# Side-chain swaps in a nanobody against FlaF

The nanobody covers a helical surface of the bacterial flagellar protein FlaF, where leucine, isoleucine and glycine residues form a largely nonpolar patch bordered by polar and charged side chains. All structures and binding outcomes described here are computed, not measured.

Target sequence: MKDDLPDLSVIEEQALVLSQAAIGLDQARAGKRDPHALTTALEANVEVWVAIRALVDDPATTLQPNICDNLRRLSVFVASTTFMHGLNIPDSTLNTLININLQISEGLLEGAKRRG

Starting nanobody: EVQLVESGGGLVQPGGSLRLSCAASGFTLPLLDEIHWVRRAPGKGEELVARLDLFFGYTYYADSVKGRFTISADISKNTAYLQMNSLRVEDTAVYYCAREPGLGRTVGGRIPILHWGQGTLVTVSS

This is the structural model for those sequences.
Amino acid sequence: MKDDLPDLSVIEEQALVLSQAAIGLDQARAGKRDPHALTTALEANVEVWVAIRALVDDPATTLQPNICDNLRRLSVFVASTTFMHGLNIPDSTLNTLININLQISEGLLEGAKRRG
Amino acid sequence: EVQLVESGGGLVQPGGSLRLSCAASGFTLPLLDEIHWVRRAPGKGEELVARLDLFFGYTYYADSVKGRFTISADISKNTAYLQMNSLRVEDTAVYYCAREPGLGRTVGGRIPILHWGQGTLVTVSS
């Protein structure tokens, strides 16, 4: 029997790092917005979305084209929102970024489950 | 000014079909939202009929309608649909379209706020 399919393993890993990044953003928000902690959390979140962009652009991806397009559009939103606000990012915008990550993480895991 | 407008209800015989529409007005349906179809029959509470995840396309159907109803959306027309086939008298209800906003939820399990339309009456009668 073959090992686990790489795409399923990669998708599950991205779902985990999405939720981890959301936790980091929430901790930075709740932790009185220490500039170092907030910078670390924002950079980690952008890095996760850069990885997602690379995943959907990989010709080997098993994600459907419309989902890939949706993820590309969302990655642009995350990056532009983060860079537009920087450390002045409002709590409401942090909550939006957190909720995006959690919703996408859940949806990626649901897709892997439905395929399996 | 922001509203969901249902249409397509009416009187139909058992075994017939109807297609309900849910047009978003004053806003563009966000891809992170879910669309719900909920029905309320006389003397009964609300029943979730169907749910659609706009981002991933996942669907859910109540057991009572599985195989007969199909939820869909056309983002280019800013509209969601409920195709209802093989209608039964028990399907008689006011049907509401609702959206569950994806963005704006808070971490920690707050209940999502649903935005409802005004409803469209479906009557299935012989």
């Amino acid at each position: 029997m073959k090992d686990d399919l790489p795409d399923l393993s990669v998708i599950e890993e991205q779902a985990l790092v999405l939720s981890q990044a959301a936790i980091g953003l929430d901790q930075a928000r709740a932790g009185k917005r220490d500039p170092h902690a907030l910078t670390t959390a924002l950079e980690a979140n952008v890095e996760v979305w850069v990885a997602i962009r690379a995943l959907v652009d990989d010709p080997a991806t098993t994600l459907q084209p419309n989902i890939c397009d949706n993820l590309r559009r969302l990655s642009v939103f995350v990056a532009s929102t983060t860079f537009m606000h920087g450390l002045n990012i409002p709590d409401s915008t942090l909550n939006t970024l957190i909720n995006i990550n959690l919703q996408i993480s859940e949806g990626l895991l649901e897709g892997a489950k439905r395929r399996g | 000014e922001v509203q969901l407008v249902e249409s397509g209800g009416g009187l139909v015989q058992p075994g017939g079909s109807l297609r309900l529409s849910c047009a978003a007005s004053g806003f563009t349906l966000p891809l992170l939202d879910e669309i719900h179809w909920v029905r309320r029959a006389p003397g009964k509470g609300e029943e979730l009929v169907a749910r659609l995840d706009l981002f991933f396309g996942y669907t859910y159907y109540a057991d009572s309608v599985k195989g007969r109803f199909t939820i869909s959306a056309d983002i280019s027309k800013n509209t969601a649909y409920l195709q209802m086939n093989s209608l039964r008298v028990e399907d008689t209800a006011v049907y509401y379209c609702a959206r569950e906003p994806g963005l704006g939820r808070t971490v920690g399990g707050r209940i999502p706020i649903l935005h409802w339309g005004q409803g469209t009456l479906v009557t299935v009668s012989s």

Residues are numbered sequentially along each chain, not by an antibody scheme. In the starting model, the binder's CDR2 loop lays Phe55, Phe56 and Tyr58 across the patch. Leu32 of CDR1 meets target Gln103, and Leu103 of CDR3 meets target Thr96. Each mutant is compared with the working design, the best sequence so far, which is initially the starting nanobody.

## Phe56Met

Binder Phe56 rests against target Ile67, Ile104, Gly107 and Leu108. When methionine replaces it, the prediction is a severe impairment of binding.

The model no longer places the nanobody reliably on FlaF. Methionine is nonpolar but flexible, which suggests that hydrophobicity alone cannot substitute for a flat, rigid ring.

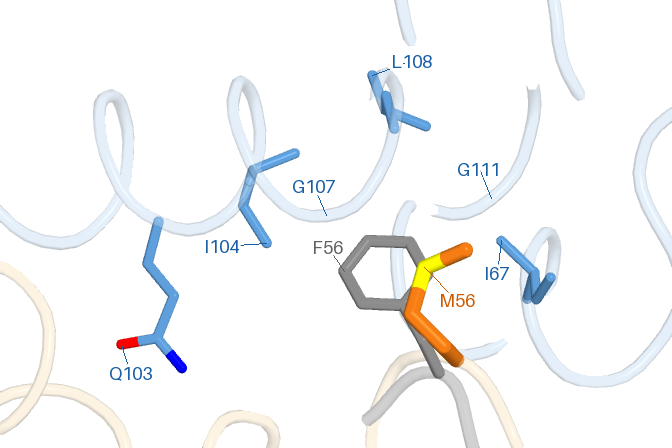
Phe56Met, with the old side chain in gray, the new one in orange and target residues, including Ile67, Ile104, Gly107 and Leu108, in blue. Each close-up shows one of several predicted models, with close polar atoms joined by dashes; only those that persist from model to model count as bonds in the text.

## Phe56Tyr

This swap adds a hydroxyl to the same binder ring, which lies beside target Ile67 and Leu108. The mutant falls far short of the working design in predicted binding.

Its position on the target is uncertain, so new contacts cannot be assigned. The hydroxyl may crowd the site or become buried without a hydrogen-bond partner.

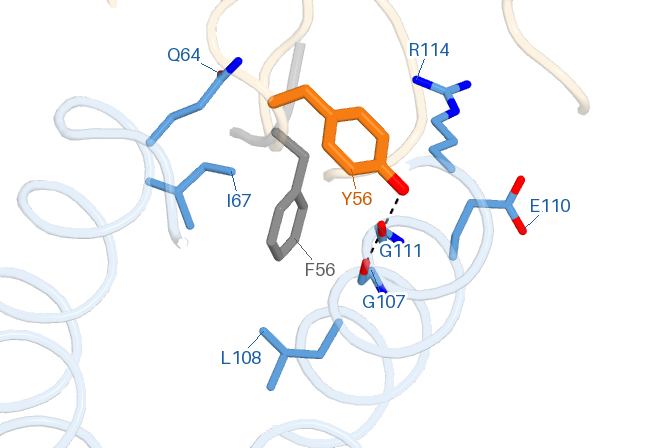
Phe56Tyr with nearby target residues, including Gln64, Ile67, Gly107 and Leu108.

## Leu103Asp

Binder Leu103, in CDR3, leans on target Thr96. Carrying aspartate there, the nanobody forms a predicted interaction about as strong as that of the working design, and the swap is not kept.

Asp103 only grazes target Asn99. The leucine's contact with Thr96 apparently contributes little in this version of the binder.

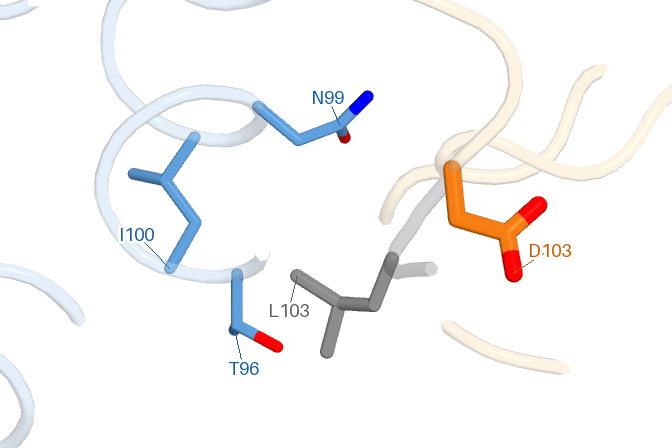
Leu103Asp beside target Thr96, Asn99 and Ile100.

## Phe56Leu

Leucine puts a branched aliphatic group in place of the binder ring that spans target Ile67, Ile104, Gly107 and Leu108. Computed affinity worsens sharply.

No dependable binding arrangement emerges. Target Gly107 has no side chain and leaves the helix backbone exposed, a surface that a phenyl ring probably covers better than the smaller leucine.

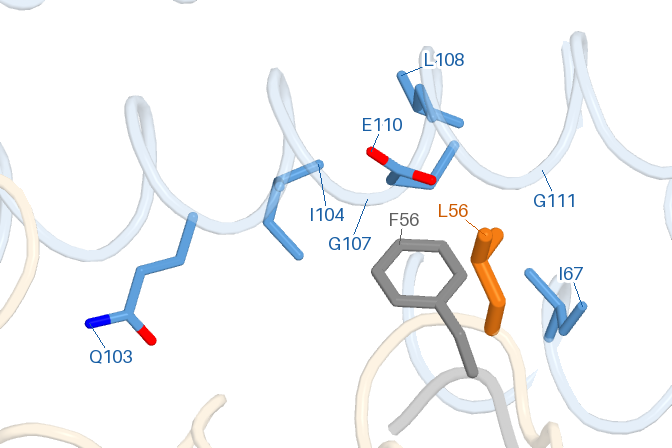
Phe56Leu among target residues including Ile67, Ile104, Gly107 and Leu108.

## Phe56Ile

Isoleucine, which branches close to the backbone, replaces binder Phe56 over the same nonpolar patch. This mutant is predicted to bind far less strongly than the working design.

The docking is again unresolved. Isoleucine is strongly hydrophobic, so the loss points to a need for the shape and reach of phenylalanine.

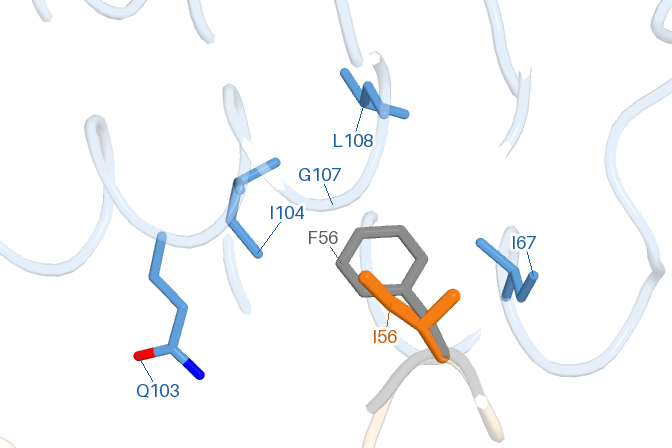
Phe56Ile, laid onto the working design's pose, near target Ile67, Ile104, Gly107 and Leu108.

## Tyr58Glu

Binder Tyr58 hydrogen-bonds to the backbone of target Gly107 and Gly111 and lies against both glycines, Glu110 and Arg114. The glutamate mutant is expected to lose affinity.

The model settles on no trustworthy complex. Glutamate could in principle pair with target Arg114, but it gives up the ring and the hydroxyl donor, and it may be repelled by Glu110.

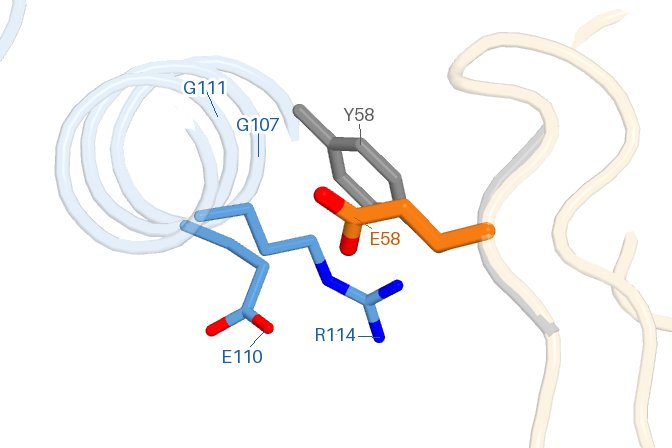
Tyr58Glu, superimposed on the working design's pose, with target Gly107, Glu110, Gly111 and Arg114.

## Phe55Asn

Binder Phe55 contacts target Asn70, Leu71, Leu74 and Ile104 and makes a backbone hydrogen bond to Asn70. If asparagine is introduced, modelled binding is greatly impaired.

The mutant cannot be positioned with confidence. A backbone hydrogen bond does not itself require phenylalanine, so the likelier cause is the loss of a large nonpolar side chain from the target's leucine and isoleucine cluster.

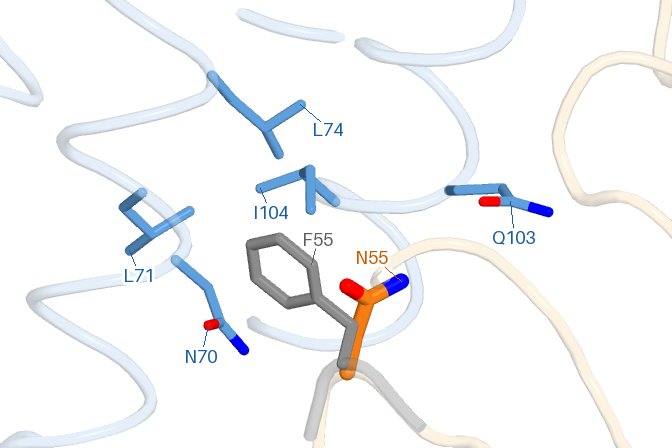
Phe55Asn with target Asn70, Leu71, Leu74, Gln103 and Ile104.

## Tyr58Lys

Lysine replaces the binder tyrosine that covers target Gly107 and Gly111 beside Glu110 and Arg114. In the prediction, this mutant underperforms the working design by a wide margin.

Its contacts remain undefined. Since neither charge serves here, the missing ring and its hydrogen bonds offer a better explanation than electrostatics alone.

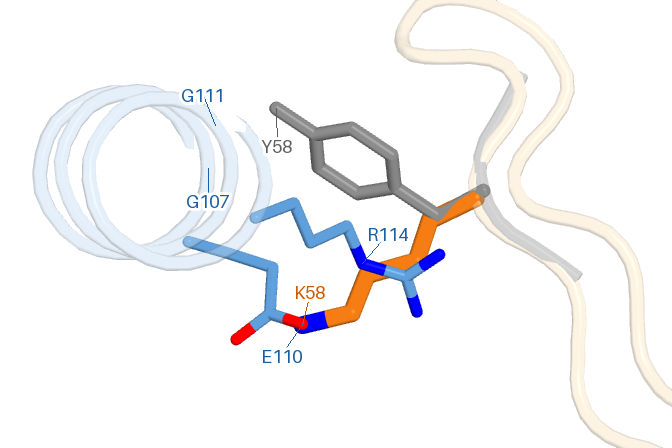
Tyr58Lys, placed on the working design's pose, beside target Gly107, Glu110, Gly111 and Arg114.

## Phe56Gln

This swap puts a polar amide where binder Phe56 meets target Ile67, Ile104, Gly107 and Leu108. The modelled interaction is much weaker than that of the working design.

No well-defined complex results. Glutamine probably both fits the patch poorly and pays a penalty for shedding water against nonpolar residues.

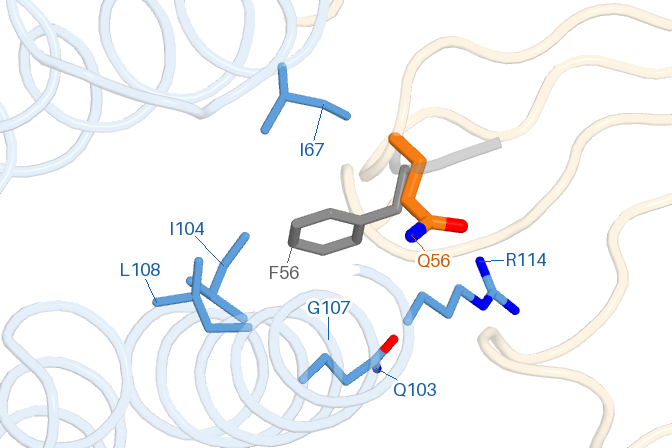
Phe56Gln near target residues including Ile67, Ile104, Gly107 and Leu108.

## Tyr58Gln

Glutamine offers neutral hydrogen-bonding groups in place of binder Tyr58, which bonds to the target backbone at Gly107 and Gly111. Predicted affinity drops steeply.

The binding geometry is again uncertain. The ability to donate hydrogen bonds seems insufficient without a ring to position the donor and cover the helix. The starting nanobody remains the working design.

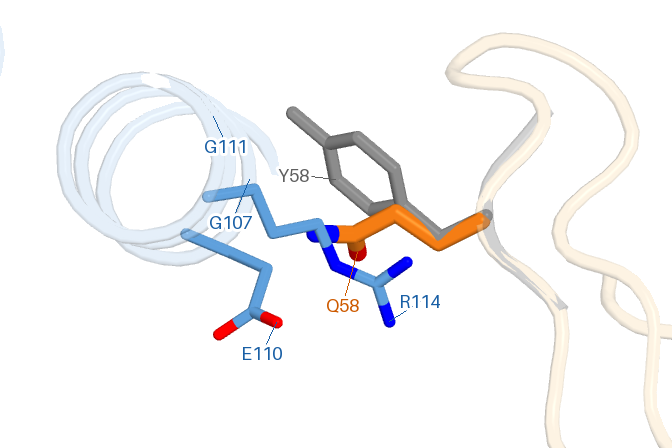
Tyr58Gln, overlaid on the working design's pose, with target Gly107, Glu110, Gly111 and Arg114.

## Arg105Tyr

Binder Arg105, in CDR3, makes only glancing contact with target Asn99. The tyrosine mutant is predicted to bind more strongly and becomes the working design.

Tyr105 has no consistent contact with FlaF in this model, but binder Leu103 gains a backbone hydrogen bond to target Asn99. The benefit may therefore be indirect, arising from a change in how CDR3 sits.

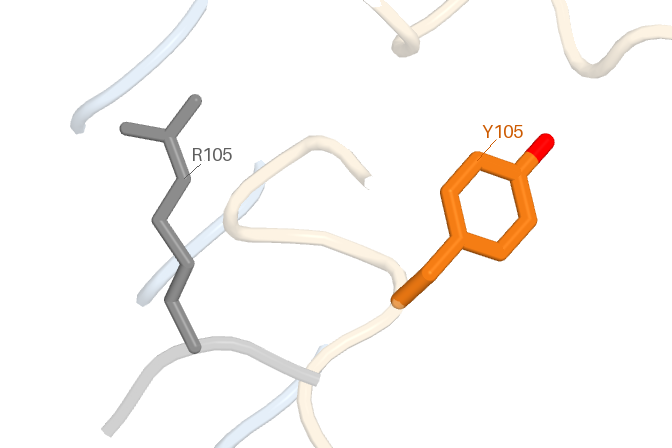
Arg105Tyr, with the old binder laid onto the new pose and no target residue close enough to draw.

## Glu34Ser

Binder Glu34, in CDR1, has no lasting contact with the target. The serine mutant is expected to gain affinity, and the swap is carried forward with Arg105Tyr.

Ser34 also stays out of the interface, while binder Leu103 now rests against target Ile100. A smaller, uncharged residue may let the neighbouring CDR3 settle closer to the helix.

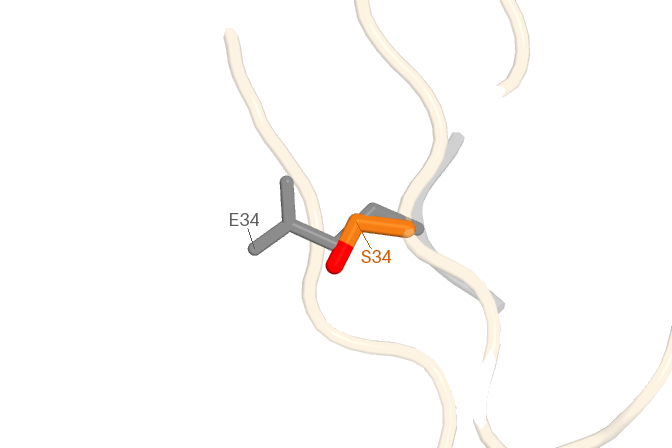
Glu34Ser, with no target residue near enough to be shown.

## Leu103Glu

In the working design, binder Leu103 now lies against target Asn99 and Ile100 and forms backbone hydrogen bonds to Asn99 and Gln103. With glutamate introduced, predicted binding is impaired.

Glu103 touches target Gln103, loses both hydrogen bonds and brings its negative charge near target Glu106. Lost contacts and repulsion probably both contribute. Aspartate is tolerated in the starting nanobody, perhaps because the leucine there has less to lose.

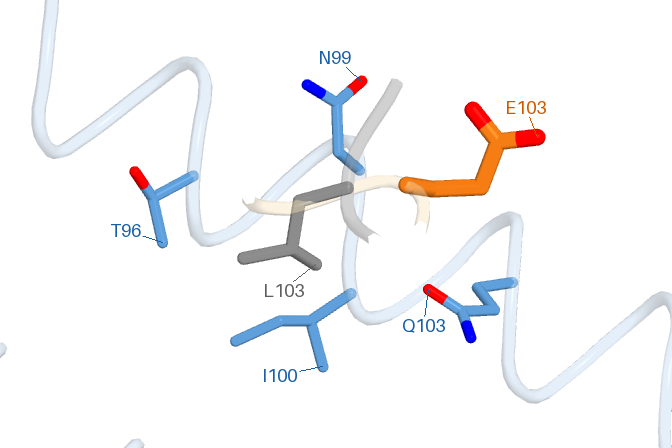
Leu103Glu with target Thr96, Asn99, Ile100 and Gln103.

## Asp53Asn

Binder Asp53, in CDR2, makes no persistent target contact, and asparagine removes its charge with little change in size. The mutant underperforms the working design in modelled binding.

Asn53 does not engage FlaF either, but contacts shift elsewhere. Binder Gly102 gains a backbone hydrogen bond to target Gln103, while binder Leu32 and Leu103 lose theirs, and Leu103 leaves target Ile100. The aspartate may help to organize the binding loops.

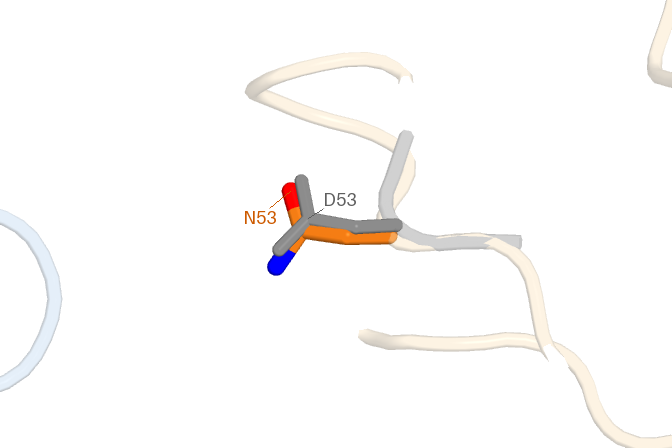
Asp53Asn, with no target residue within drawing distance.

## Leu103Ile

This swap moves the branch point of binder Leu103, the side chain that meets target Asn99 and Ile100. The computed interaction is weaker than that of the working design.

Ile103 touches target Gln103 and keeps the backbone hydrogen bond to it, but loses the contacts with Asn99 and Ile100. Because size and polarity are unchanged, leucine's shape appears to matter in this arrangement of the loop.

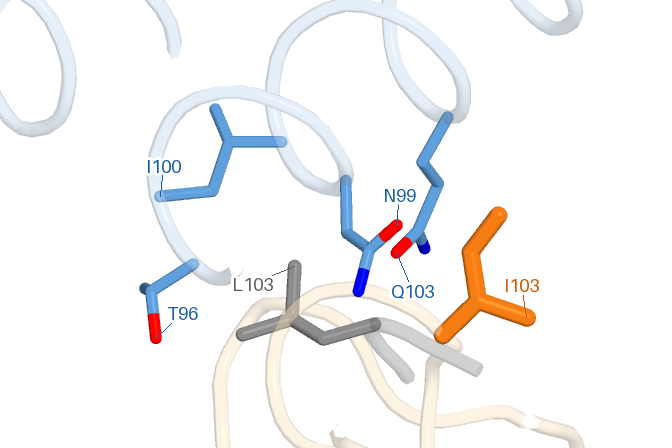
Leu103Ile beside target Thr96, Asn99, Ile100 and Gln103.

## Pro30Ser

Binder Pro30 lies in CDR1 without a stable contact to FlaF. The serine mutant is predicted to gain a great deal of affinity and becomes the working design.

Ser30 makes no regular contact itself, but the interface reorganizes. Binder Leu32 reaches target Ile100, binder Tyr105 settles against target Asn99, and binder Arg110 forms a salt bridge with target Glu106. Binder Leu103 gives up its packing with Asn99 and Ile100 and its hydrogen bond to Gln103. Releasing proline's backbone constraint plausibly allows CDR1 and CDR3 a better joint fit.

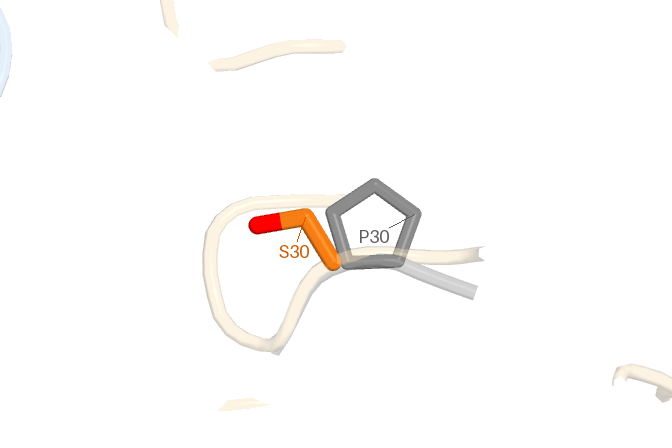
Pro30Ser, with no target residue close enough to appear.

## Leu31Ile

Binder Leu31, in CDR1, lies against target Asn70. With isoleucine in its place, the mutant is predicted to bind less strongly than the working design, and the swap is dropped.

Ile31 still touches Asn70, and binder Tyr105 even gains a hydrogen bond to target Glu106. The contacts do not account for the loss.

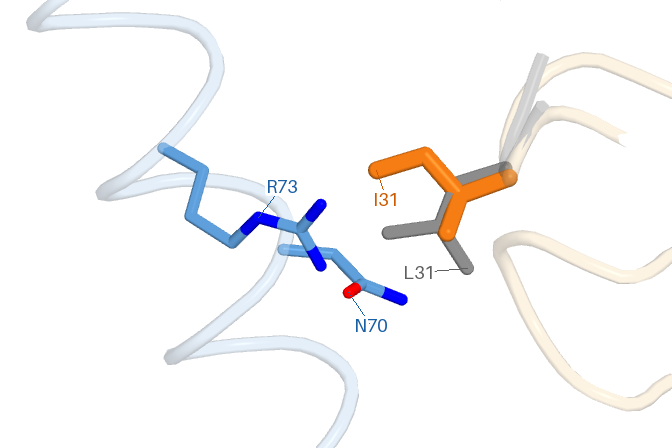
Leu31Ile next to target Asn70 and Arg73.

## Pro30Ser+Glu34Ser+Arg105Tyr

The best design overall combines these three swaps. It is predicted to bind far better than the starting nanobody, and its interface is modelled with confidence.

Final nanobody: EVQLVESGGGLVQPGGSLRLSCAASGFTLSLLDSIHWVRRAPGKGEELVARLDLFFGYTYYADSVKGRFTISADISKNTAYLQMNSLRVEDTAVYYCAREPGLGYTVGGRIPILHWGQGTLVTVSS

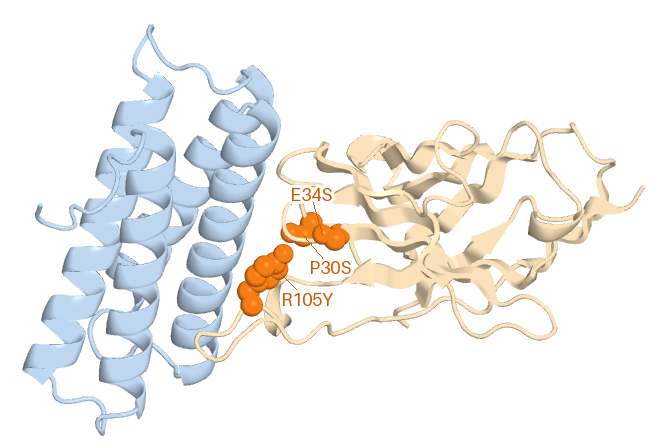
The final complex, with FlaF in pale blue, the nanobody in pale orange and the side chains of Pro30Ser+Glu34Ser+Arg105Tyr as orange spheres.

## What FlaF wants from a binder

The predictions favor an aromatic core in CDR2. Binder Phe55 covers target Leu71, Leu74 and Ile104, binder Phe56 fits against target Ile67, Ile104, Gly107 and Leu108, and binder Tyr58 hydrogen-bonds to the backbone at target Gly107 and Gly111. Position 56 appears to need phenylalanine itself, position 58 a ring with a hydroxyl, and position 55, on the evidence of one swap, a large nonpolar side chain.

Around this core, the models favor leucines at binder positions 31 and 32, the first against target Asn70 and the second against Leu74, Ile100 and Gln103. Binder Thr59 adds a backbone hydrogen bond to target Arg114. In CDR3, Tyr105 lies along target Asn99, Leu102, Gln103 and Glu106, Val107 meets target Asp26, and Arg110 supplies a positive partner for Glu106. Residues outside the contact surface also matter: serine at binder positions 30 and 34 and aspartate at 53 are preferred, probably for their effect on loop shape.

The predictions argue against replacing the CDR2 aromatics, neutralizing binder Asp53 or placing an acidic side chain near target Glu106. Even conservative swaps call for care, since tyrosine at binder position 56 and isoleucine at 31 or 103 each lower predicted binding in the design where they are tested.